# Reading a nanobody interface, substitution by substitution

The starting design is a 124-residue nanobody modelled against a helix-turn-helix domain-containing protein from Pseudomonadota. Its CDR2 loop and nearby framework rest on a target helix, while CDR3 runs alongside a target strand. A computational model supplies every structure and judges every change in binding here, so nothing is measured.

Target sequence: MSVTHLNQVELAARWKISPRTLERWRWTGEGPAFIKIGGRVVYRLEDVEAYEANRHCSSTSDKPAVKLA

Starting design: DVQLVESGGGLVHPGGSLRLSCAASGRTSSIDGMGWFRQAPGKDREFVAAIVWSDGNTYYADSVQGRFTISRDNDKNSVYLQMNSLKPEDTAVYYCAADTSTIYKSGRNPLDYWGRGTQVTVSS

Structure prediction before any mutation:
């Protein structure tokens, strides 16, 4: 079966961003939904992919979704 | 449960300084980090600064970067916000908040515990 959860290091690597950026976004509320289990942060792949889909931008006819923070 | 008590608010002239304190009590071993938020009249509450227990990293809103410093007491149950070069736009109620460990929580807004707030007014 496929991977269903990512930790902070894995998500940072996927997006080529710093783990510190993800931590900042958790404080500001800007990033994807996440789960805390016993102090560990995990992201469901479904929520990561939903975030990615909302940020997708096509140059043909669509505009990016309105950013909500 | 965790209780948070802020102190140090007040009235100051532009360019002045204030130091806010937040003392945590109760189940403090569950705290993963603490931070400050503020709400000005007529505006949404916004992030100001945070410090994370596990690595000591600090985070700041762009509007306060370089002017405000968050720090943690060596006894680990208090955080401070040193506010320098204060501007009228820093006028707000400042809230302390704690991020805690739970068996499970999810969403975009993880903060479980909030203080009652302390008023900071920057006025000439």
């Amino acid at each position: 079966m496929s991977v269903t959860h990512l930790n902070q290091v894995e998500l940072a690597a996927r997006w080529k961003i710093s783990p510190r950026t993800l931590e900042r976004w958790r404080w500001t509320g800007e990033g994807p939904a996440f789960i805390k289990i016993g102090g560990r942060v995990v992201y469901r792949l479904e929520d990561v992919e939903a975030y990615e889909a909302n940020r997708h931008c096509s140059s043909t006819s669509d505009k990016p979704a309105v950013k909500l923070a | 449960d965790v209780q948070l008590v802020e102190s140090g608010g007040g009235l100051v002239h532009p360019g002045g300084s204030l130091r806010l304190s937040c003392a945590a009590s109760g189940r403090t071993s569950s705290i993963d980090g603490m931070g400050w938020f503020r709400q000005a009249p007529g505006k949404d509450r916004e992030f100001v600064a945070a410090i994370v227990w596990s690595d000591g990293n600090t985070y700041y809103a762009d509007s306060v970067q370089g002017r405000f410093t968050i720090s943690r007491d060596n006894d680990k149950n208090s955080v401070y916000l040193q506010m320098n070069s204060l501007k009228p736009e820093d006028t707000a109620v400042y809230y302390c908040a704690a991020d805690t460990s739970t068996i499970y929580k999810s969403g975009r807004n993880p903060l479980d515990y909030w203080g009652r707030g302390t008023q900071v007014t920057v006025s000439s």

Residues are numbered sequentially along each chain, not by an antibody scheme. On the target helix, Arg20, Glu23 and Arg24 meet the binder's Tyr59, and Trp27 lies against the binder's Phe37, Phe47, Ala50, Asp99 and Leu111. The target strand offers backbone hydrogen bonds at Phe34 and Lys36, and Lys36 also forms salt bridges with the binder's Asp32 and Asp99.

Each round makes substitutions in the binder and compares the result with the parent, the best design so far.

## 1. Tyr59Gly and Gly107Tyr

Tyr59 in CDR2 lies across the target's Arg20, Glu23 and Arg24, and Gly107 in CDR3 shares a backbone hydrogen bond with target Phe34. Do these substitutions tend to improve or spoil predicted binding?

They spoil it badly, and the starting design remains the parent. The model cannot place the variant reliably. Glycine at 59 removes a broad contact surface, while tyrosine at 107 may crowd a close approach between backbones. Either could account for the loss.

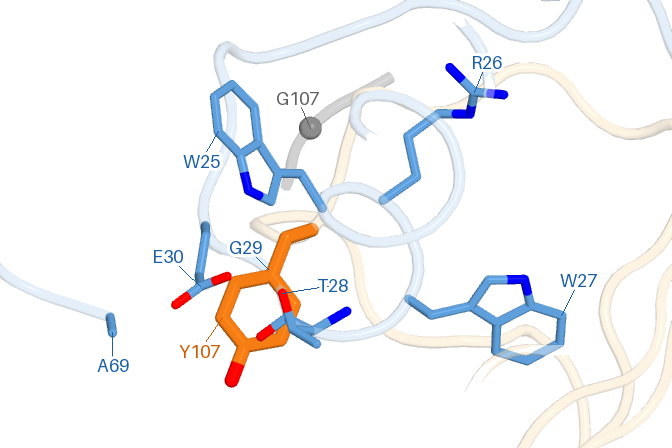
Gly107Tyr is laid onto the parent's pose near target residues Trp25 to Glu30, with the old residue gray, the new one orange and the target blue. Here and below, any dashes link polar atoms that lie close in one sampled model; the text follows the consensus of the predictions, so the two can differ.

## 2. Asp99Gln and Lys105Asp

In CDR3, Asp99 touches target Trp27 and forms a salt bridge with target Lys36. Lys105 packs against that same lysine, despite their like charges, and hydrogen-bonds to it backbone to backbone. In what direction, if any, does the pair move predicted binding?

Downward, so the parent stays. No dependable pose emerges. An aspartate near the target's lysine looks attractive, but it may not repay the loss of an existing salt bridge and a long packing side chain.

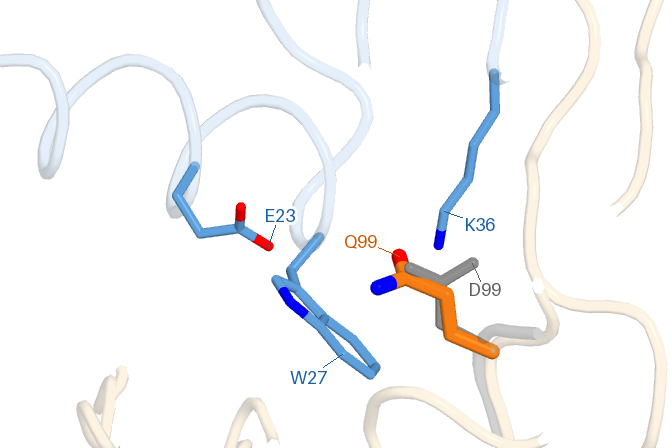
Asp99Gln is shown with target Glu23, Trp27 and Lys36.

## 3. Ala50Trp and Tyr59Gln

Both positions are in CDR2, where Ala50 sits against target Trp27 and Tyr59 covers target Arg20, Glu23 and Arg24. What do the substitutions do to predicted affinity?

They lower it sharply, and neither is kept. The variant's placement is uncertain. Tryptophan probably needs more room than the alanine's site offers, and glutamine lacks tyrosine's flat face for lying on long charged side chains.

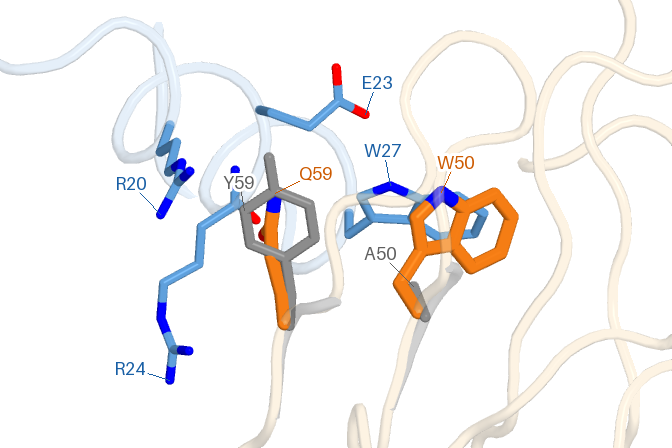
Tyr59Gln and Ala50Trp are laid onto the parent's pose beside target Arg20, Glu23, Arg24 and Trp27.

## 4. Gly35Phe and Ile103Met

Gly35 in CDR1 grazes target Trp27, and Ile103 in CDR3 brushes target Lys36, Ile37 and Gly38. Is this pair a predicted upgrade over the parent?

No, it is a large downgrade and is dropped. The model finds no convincing complex. A light contact need not mean spare room: a phenyl ring at 35 may fill space that the target's tryptophan needs, though the methionine's part is unknown.

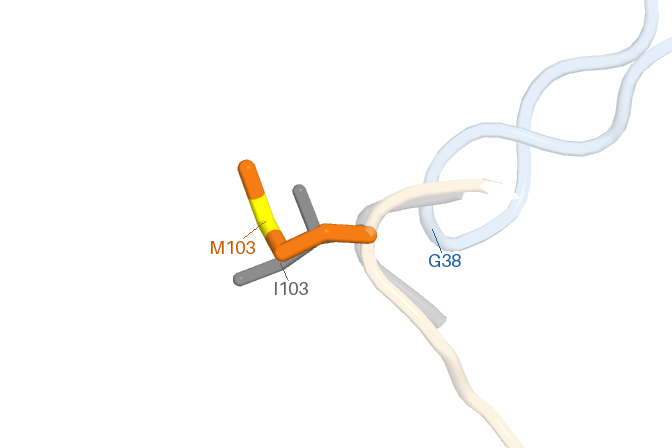
Ile103Met is shown beside target Gly38.

## 5. Gly35Leu and Ser101Asp

Gly35 lies at the edge of target Trp27, while Ser101 in CDR3 lightly touches the target's Gly38 and Gly39 loop. Does the model expect these substitutions to improve or spoil binding?

It expects them to spoil it severely, and the parent stands. There is no trustworthy pose to inspect. As with phenylalanine, added bulk at 35 is a plausible cause, but the new charge at 101 could contribute.

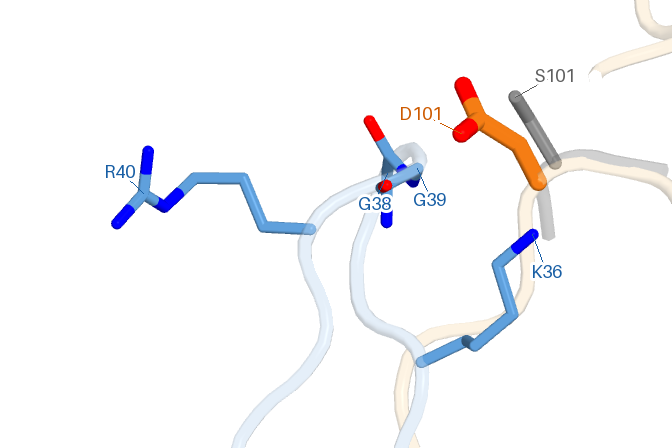
Ser101Asp is laid onto the parent's pose near target Lys36, Gly38, Gly39 and Arg40.

## 6. Gly33Met and Tyr59Leu

Gly33 in CDR1 just reaches target Trp27, and Tyr59 rests on target Arg20, Glu23 and Arg24. Which way, if at all, does computed binding move?

Steeply downward, leaving the parent in place. The model cannot settle the variant on the target. Leucine is hydrophobic but has neither tyrosine's ring nor its hydroxyl, and methionine may crowd the target's tryptophan.

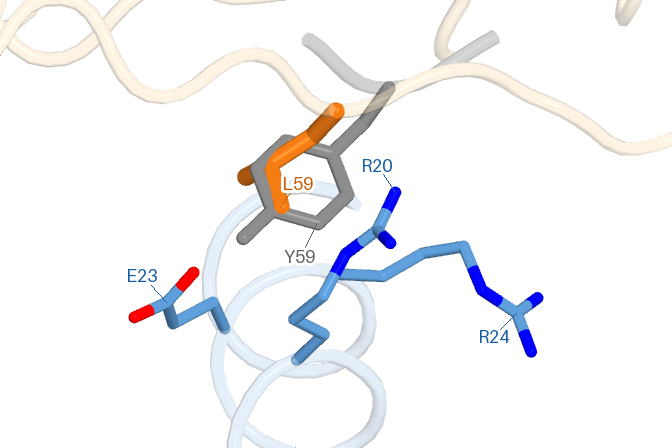
Tyr59Leu is shown with target Arg20, Glu23 and Arg24.

## 7. Ala50Asn and Ile103Ser

Ala50 presses its methyl group against target Trp27, whereas Ile103 only skims target Lys36, Ile37 and Gly38. What happens to predicted affinity?

It falls, and the pair is set aside. The pose is again unreliable. Asparagine is larger and more polar than alanine, so it may fit poorly against the indole ring, although this round alone cannot separate the substitutions.

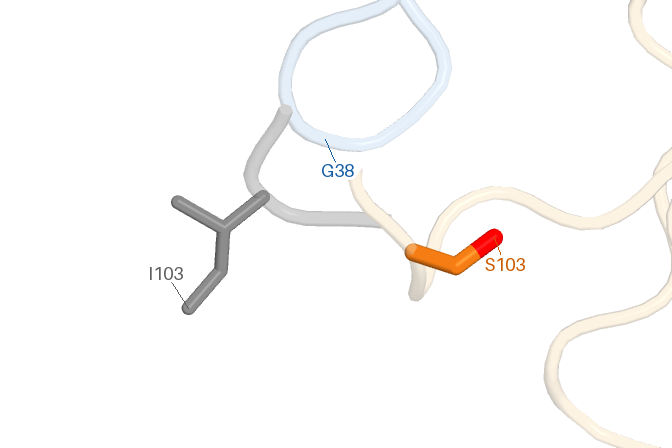
Ile103Ser is laid onto the parent's pose next to target Gly38.

## 8. Ser101Thr and Ile103Ser

These CDR3 residues make only glancing contacts, Ser101 with target Gly38 and Gly39, and Ile103 with target Lys36 to Gly38. Does the model see an upgrade?

No, it sees a sideways move, and the parent is retained. Thr101 packs against the target's Gly38 and Gly39, while Ser103 just reaches Lys36. Elsewhere, the backbone of binder Thr58 bonds to target Arg20, and binder Asp99 packs on target Lys36. The added contacts bring no net predicted gain. Since Ile103Ser is tolerated here, Ala50Asn becomes the likelier cause of the round 7 loss.

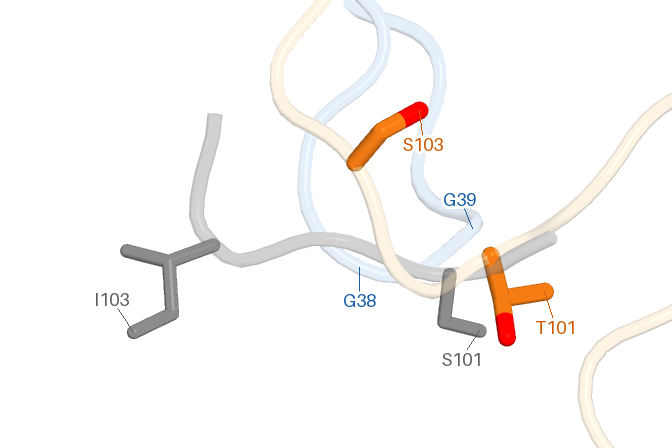
Ser101Thr and Ile103Ser are shown with target Gly38 and Gly39.

## 9. Met34Ser and Gly107Ser

Met34 in CDR1 has marginal contact with target Trp27, and Gly107 bonds to the backbone of target Phe34. Do the serines tend to improve or spoil modelled binding?

They spoil it, and neither is carried forward. Ser34 still grazes target Trp27, but Ser107 loses the backbone bond and only brushes target Pro32 and Ala33. Binder Thr58 gains a backbone bond to target Arg20. Even a small side chain at 107 may disturb the strand pairing. The methionine at 34 usually points into a nanobody's core, so shrinking it could also matter.

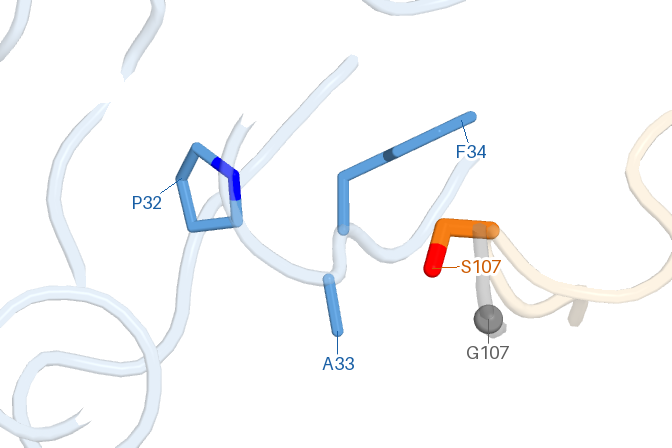
Gly107Ser is shown with target Pro32, Ala33 and Phe34.

## 10. Val52Ile and Pro110Val

Val52 in CDR2 leans on target Glu23, and Pro110 in CDR3 leans on target Phe34. In what direction, if any, does predicted binding go?

Upward, and this variant becomes the parent. Ile52 keeps target Glu23 and also reaches Trp27. Val110 packs on target Arg26, Trp27 and Phe34 and forms a backbone hydrogen bond with Arg26. Binder Tyr59 now hydrogen-bonds to target Glu23, although binder Asp55 comes close to that like charge.

Isoleucine adds reach, and valine supplies the backbone NH that proline lacks. Both plausibly help enclose the target's tryptophan, so neither can take sole credit.

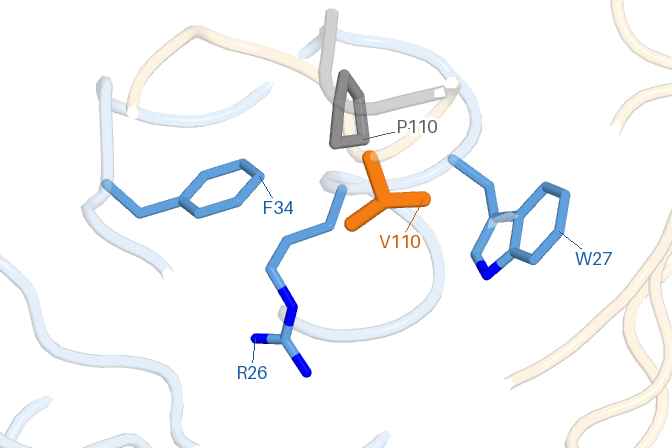
Pro110Val is shown with target Arg26, Trp27 and Phe34.

## 11. Gly107Ser and Val110Pro

Gly107 bonds to the backbone of target Phe34. Val110 bonds to that of target Arg26 and packs on Arg26, Trp27 and Phe34. What does this pair do to expected affinity?

It lowers it, so the round 10 parent stays. Both backbone bonds disappear. Ser107 merely skims target Gly29, Pro32 and Phe34, and Pro110 skims Arg26 and Phe34. Binder Ser106 and Arg108 also lose their packing on target Ile35 and Ala33, respectively, suggesting that this whole stretch of CDR3 loosens.

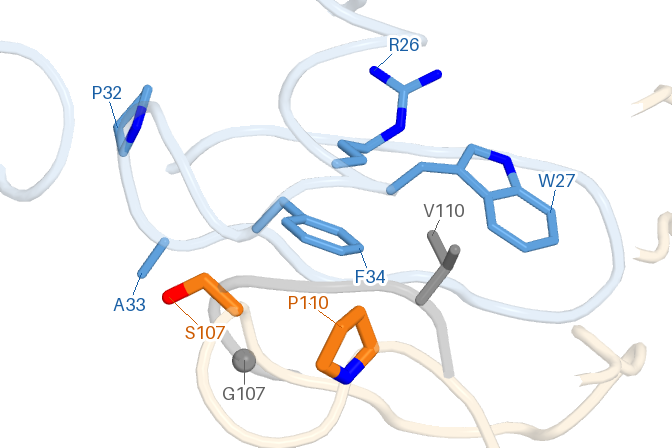
Val110Pro and Gly107Ser are shown with target Arg26, Trp27, Pro32, Ala33 and Phe34.

## 12. Met34Ser and Ile103Lys

Met34 has little contact with target Trp27, and Ile103 little with target Lys36 to Gly38. Is the variant a predicted upgrade?

No, it is a downgrade and is discarded. Ser34 and Lys103 remain marginal contacts, yet binder Val110 loses its bond to target Arg26 and its packing on Arg26 and Trp27. The effect appears indirect, perhaps from weaker core support at 34 or from a new positive charge near target Lys36.

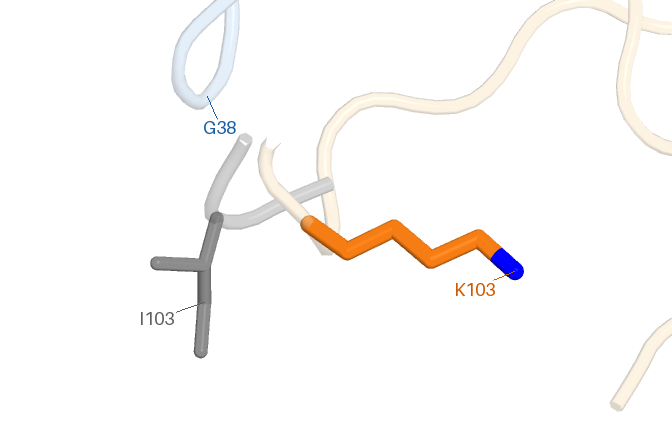
Ile103Lys is shown beside target Gly38.

## 13. Gly33Ala and Met34Leu

These CDR1 neighbours both lie just within reach of target Trp27. Do the substitutions improve or spoil computed binding?

They spoil it greatly, and the parent holds. Ala33 now packs on target Trp27, Leu34 still grazes it, and binder Asn57 gains a hydrogen bond to target Arg20. However, target Glu23 loses its packing with binder Ile52 and its bond with binder Tyr59, while its like-charge contact with binder Asp55 also goes. The target helix may shift against CDR2, though these contacts do not fully explain so large a drop.

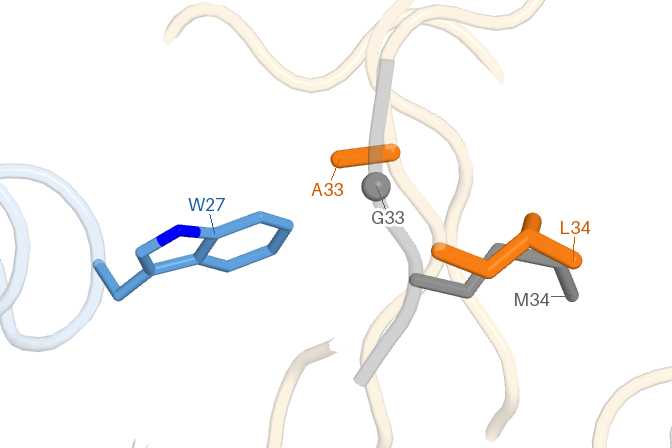
Gly33Ala and Met34Leu are shown with target Trp27.

## 14. Met34Tyr and Ile52Glu

Met34 brushes target Trp27, while Ile52 packs on both Glu23 and Trp27 of the target. Where do the substitutions take predicted binding?

Far downward, and neither is kept. The model offers no credible pose. Glutamate at 52 would put a negative charge beside target Glu23 in place of hydrophobic packing, and tyrosine at 34 may strain the binder's core.

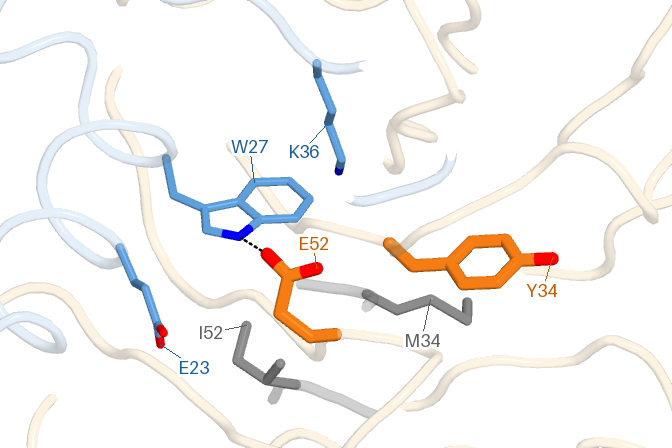
Ile52Glu and Met34Tyr are shown with target Glu23, Trp27 and Lys36.

## 15. Arg108Met and Val110Tyr

In CDR3, Arg108 hydrogen-bonds to the backbone of target Gly31 and rests on target Ala33. Val110 has its backbone bond to target Arg26 and packs on Arg26, Trp27 and Phe34. What is the effect on modelled affinity?

It drops, and the parent is unchanged. Met108 keeps target Ala33 but cannot supply arginine's hydrogen bond. Tyr110 packs only on target Phe34 and loses the Arg26 bond. Tyrosine has a backbone NH too, so that bond probably also depends on a side chain that fits.

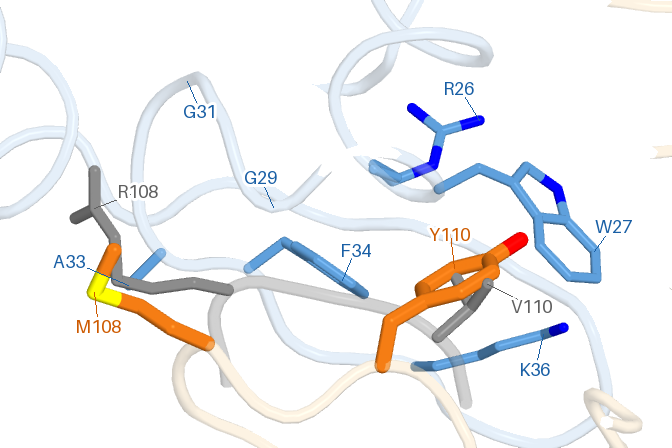
Arg108Met and Val110Tyr are shown with target residues including Arg26, Trp27, Gly31, Ala33 and Phe34.

## 16. Ser106Val and Leu111Val

In CDR3, Ser106 sits against target Ile35 and Leu111 against target Trp27. Is this pair an upgrade in the prediction?

Yes, and it becomes the new parent. Each valine keeps its predecessor's partner, and binder Asn109 gains a hydrogen bond to the backbone of target Trp27. Valine favors extended backbones and is a better hydrophobic match for isoleucine than serine is. The shorter side chain at 111 may let the loop settle closer. Their separate contributions are unknown.

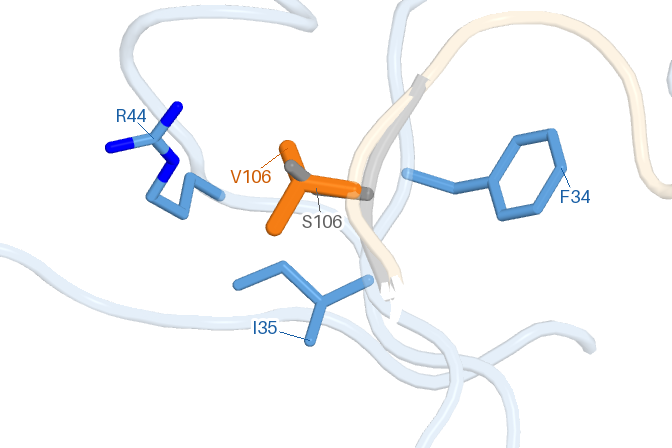
Ser106Val is shown with target Phe34, Ile35 and Arg44.

## 17. Gly35Asp and Thr100Gly

Gly35 lightly touches target Trp27, and Thr100 in CDR3 hydrogen-bonds through its backbone to target Lys36. Do these substitutions tend to improve or spoil predicted binding?

They spoil it heavily, so the round 16 parent stays. The variant has no reliable placement. Aspartate may bring both crowding and a buried charge to the target's tryptophan, while glycine at 100 could make CDR3 too flexible.

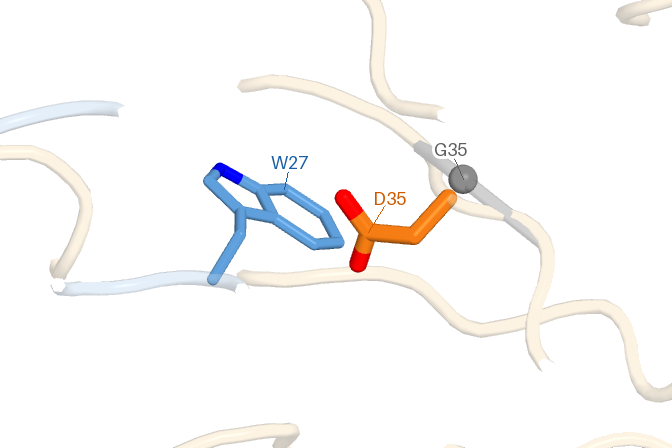
Gly35Asp is laid onto the parent's pose beside target Trp27.

## What this target wants from a binder

The best design overall comes from round 16 and carries Val52Ile, Ser106Val, Pro110Val and Leu111Val. Its predicted binding is far better than the starting design's, with moderate confidence in the modelled interface.

Final design: DVQLVESGGGLVHPGGSLRLSCAASGRTSSIDGMGWFRQAPGKDREFVAAIIWSDGNTYYADSVQGRFTISRDNDKNSVYLQMNSLKPEDTAVYYCAADTSTIYKVGRNVVDYWGRGTQVTVSS

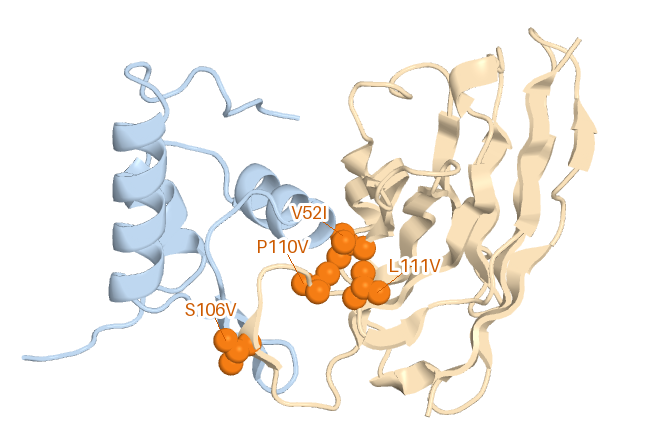
The whole final complex is shown with the target pale blue, the binder pale orange and the side chains that differ from the start as orange spheres.

The predictions favor a snug hydrophobic surround for target Trp27, built from the binder's Phe37, Phe47, Ala50, Ile52, Val110 and Val111. They also favor keeping glycine at binder positions 33 and 35, alanine at 50 and methionine at 34. Every variant that changes one of these fares worse, although substitutions always come in pairs, so individual blame is an inference.

Along the target strand, the predictions favor binder Gly107 and Lys105 bonding to the backbones of Phe34 and Lys36, with hydrophobic Val106 against Ile35. Binder Arg108 supplies a hydrogen bond to target Gly31, and compact Val110 allows a backbone bond to target Arg26 that neither proline nor tyrosine makes.

The favored design also keeps binder Tyr59 across target Arg20, Glu23 and Arg24, with salt bridges from binder Asp62 to target Arg24 and from binder Asp32 and Asp99 to target Lys36. Binder positions 101 and 103 appear to tolerate small polar residues. The things to avoid, by these predictions, are bulk or new charge close to target Trp27, an acid at binder position 52 beside target Glu23, and any change that pulls CDR3 away from the target's backbone.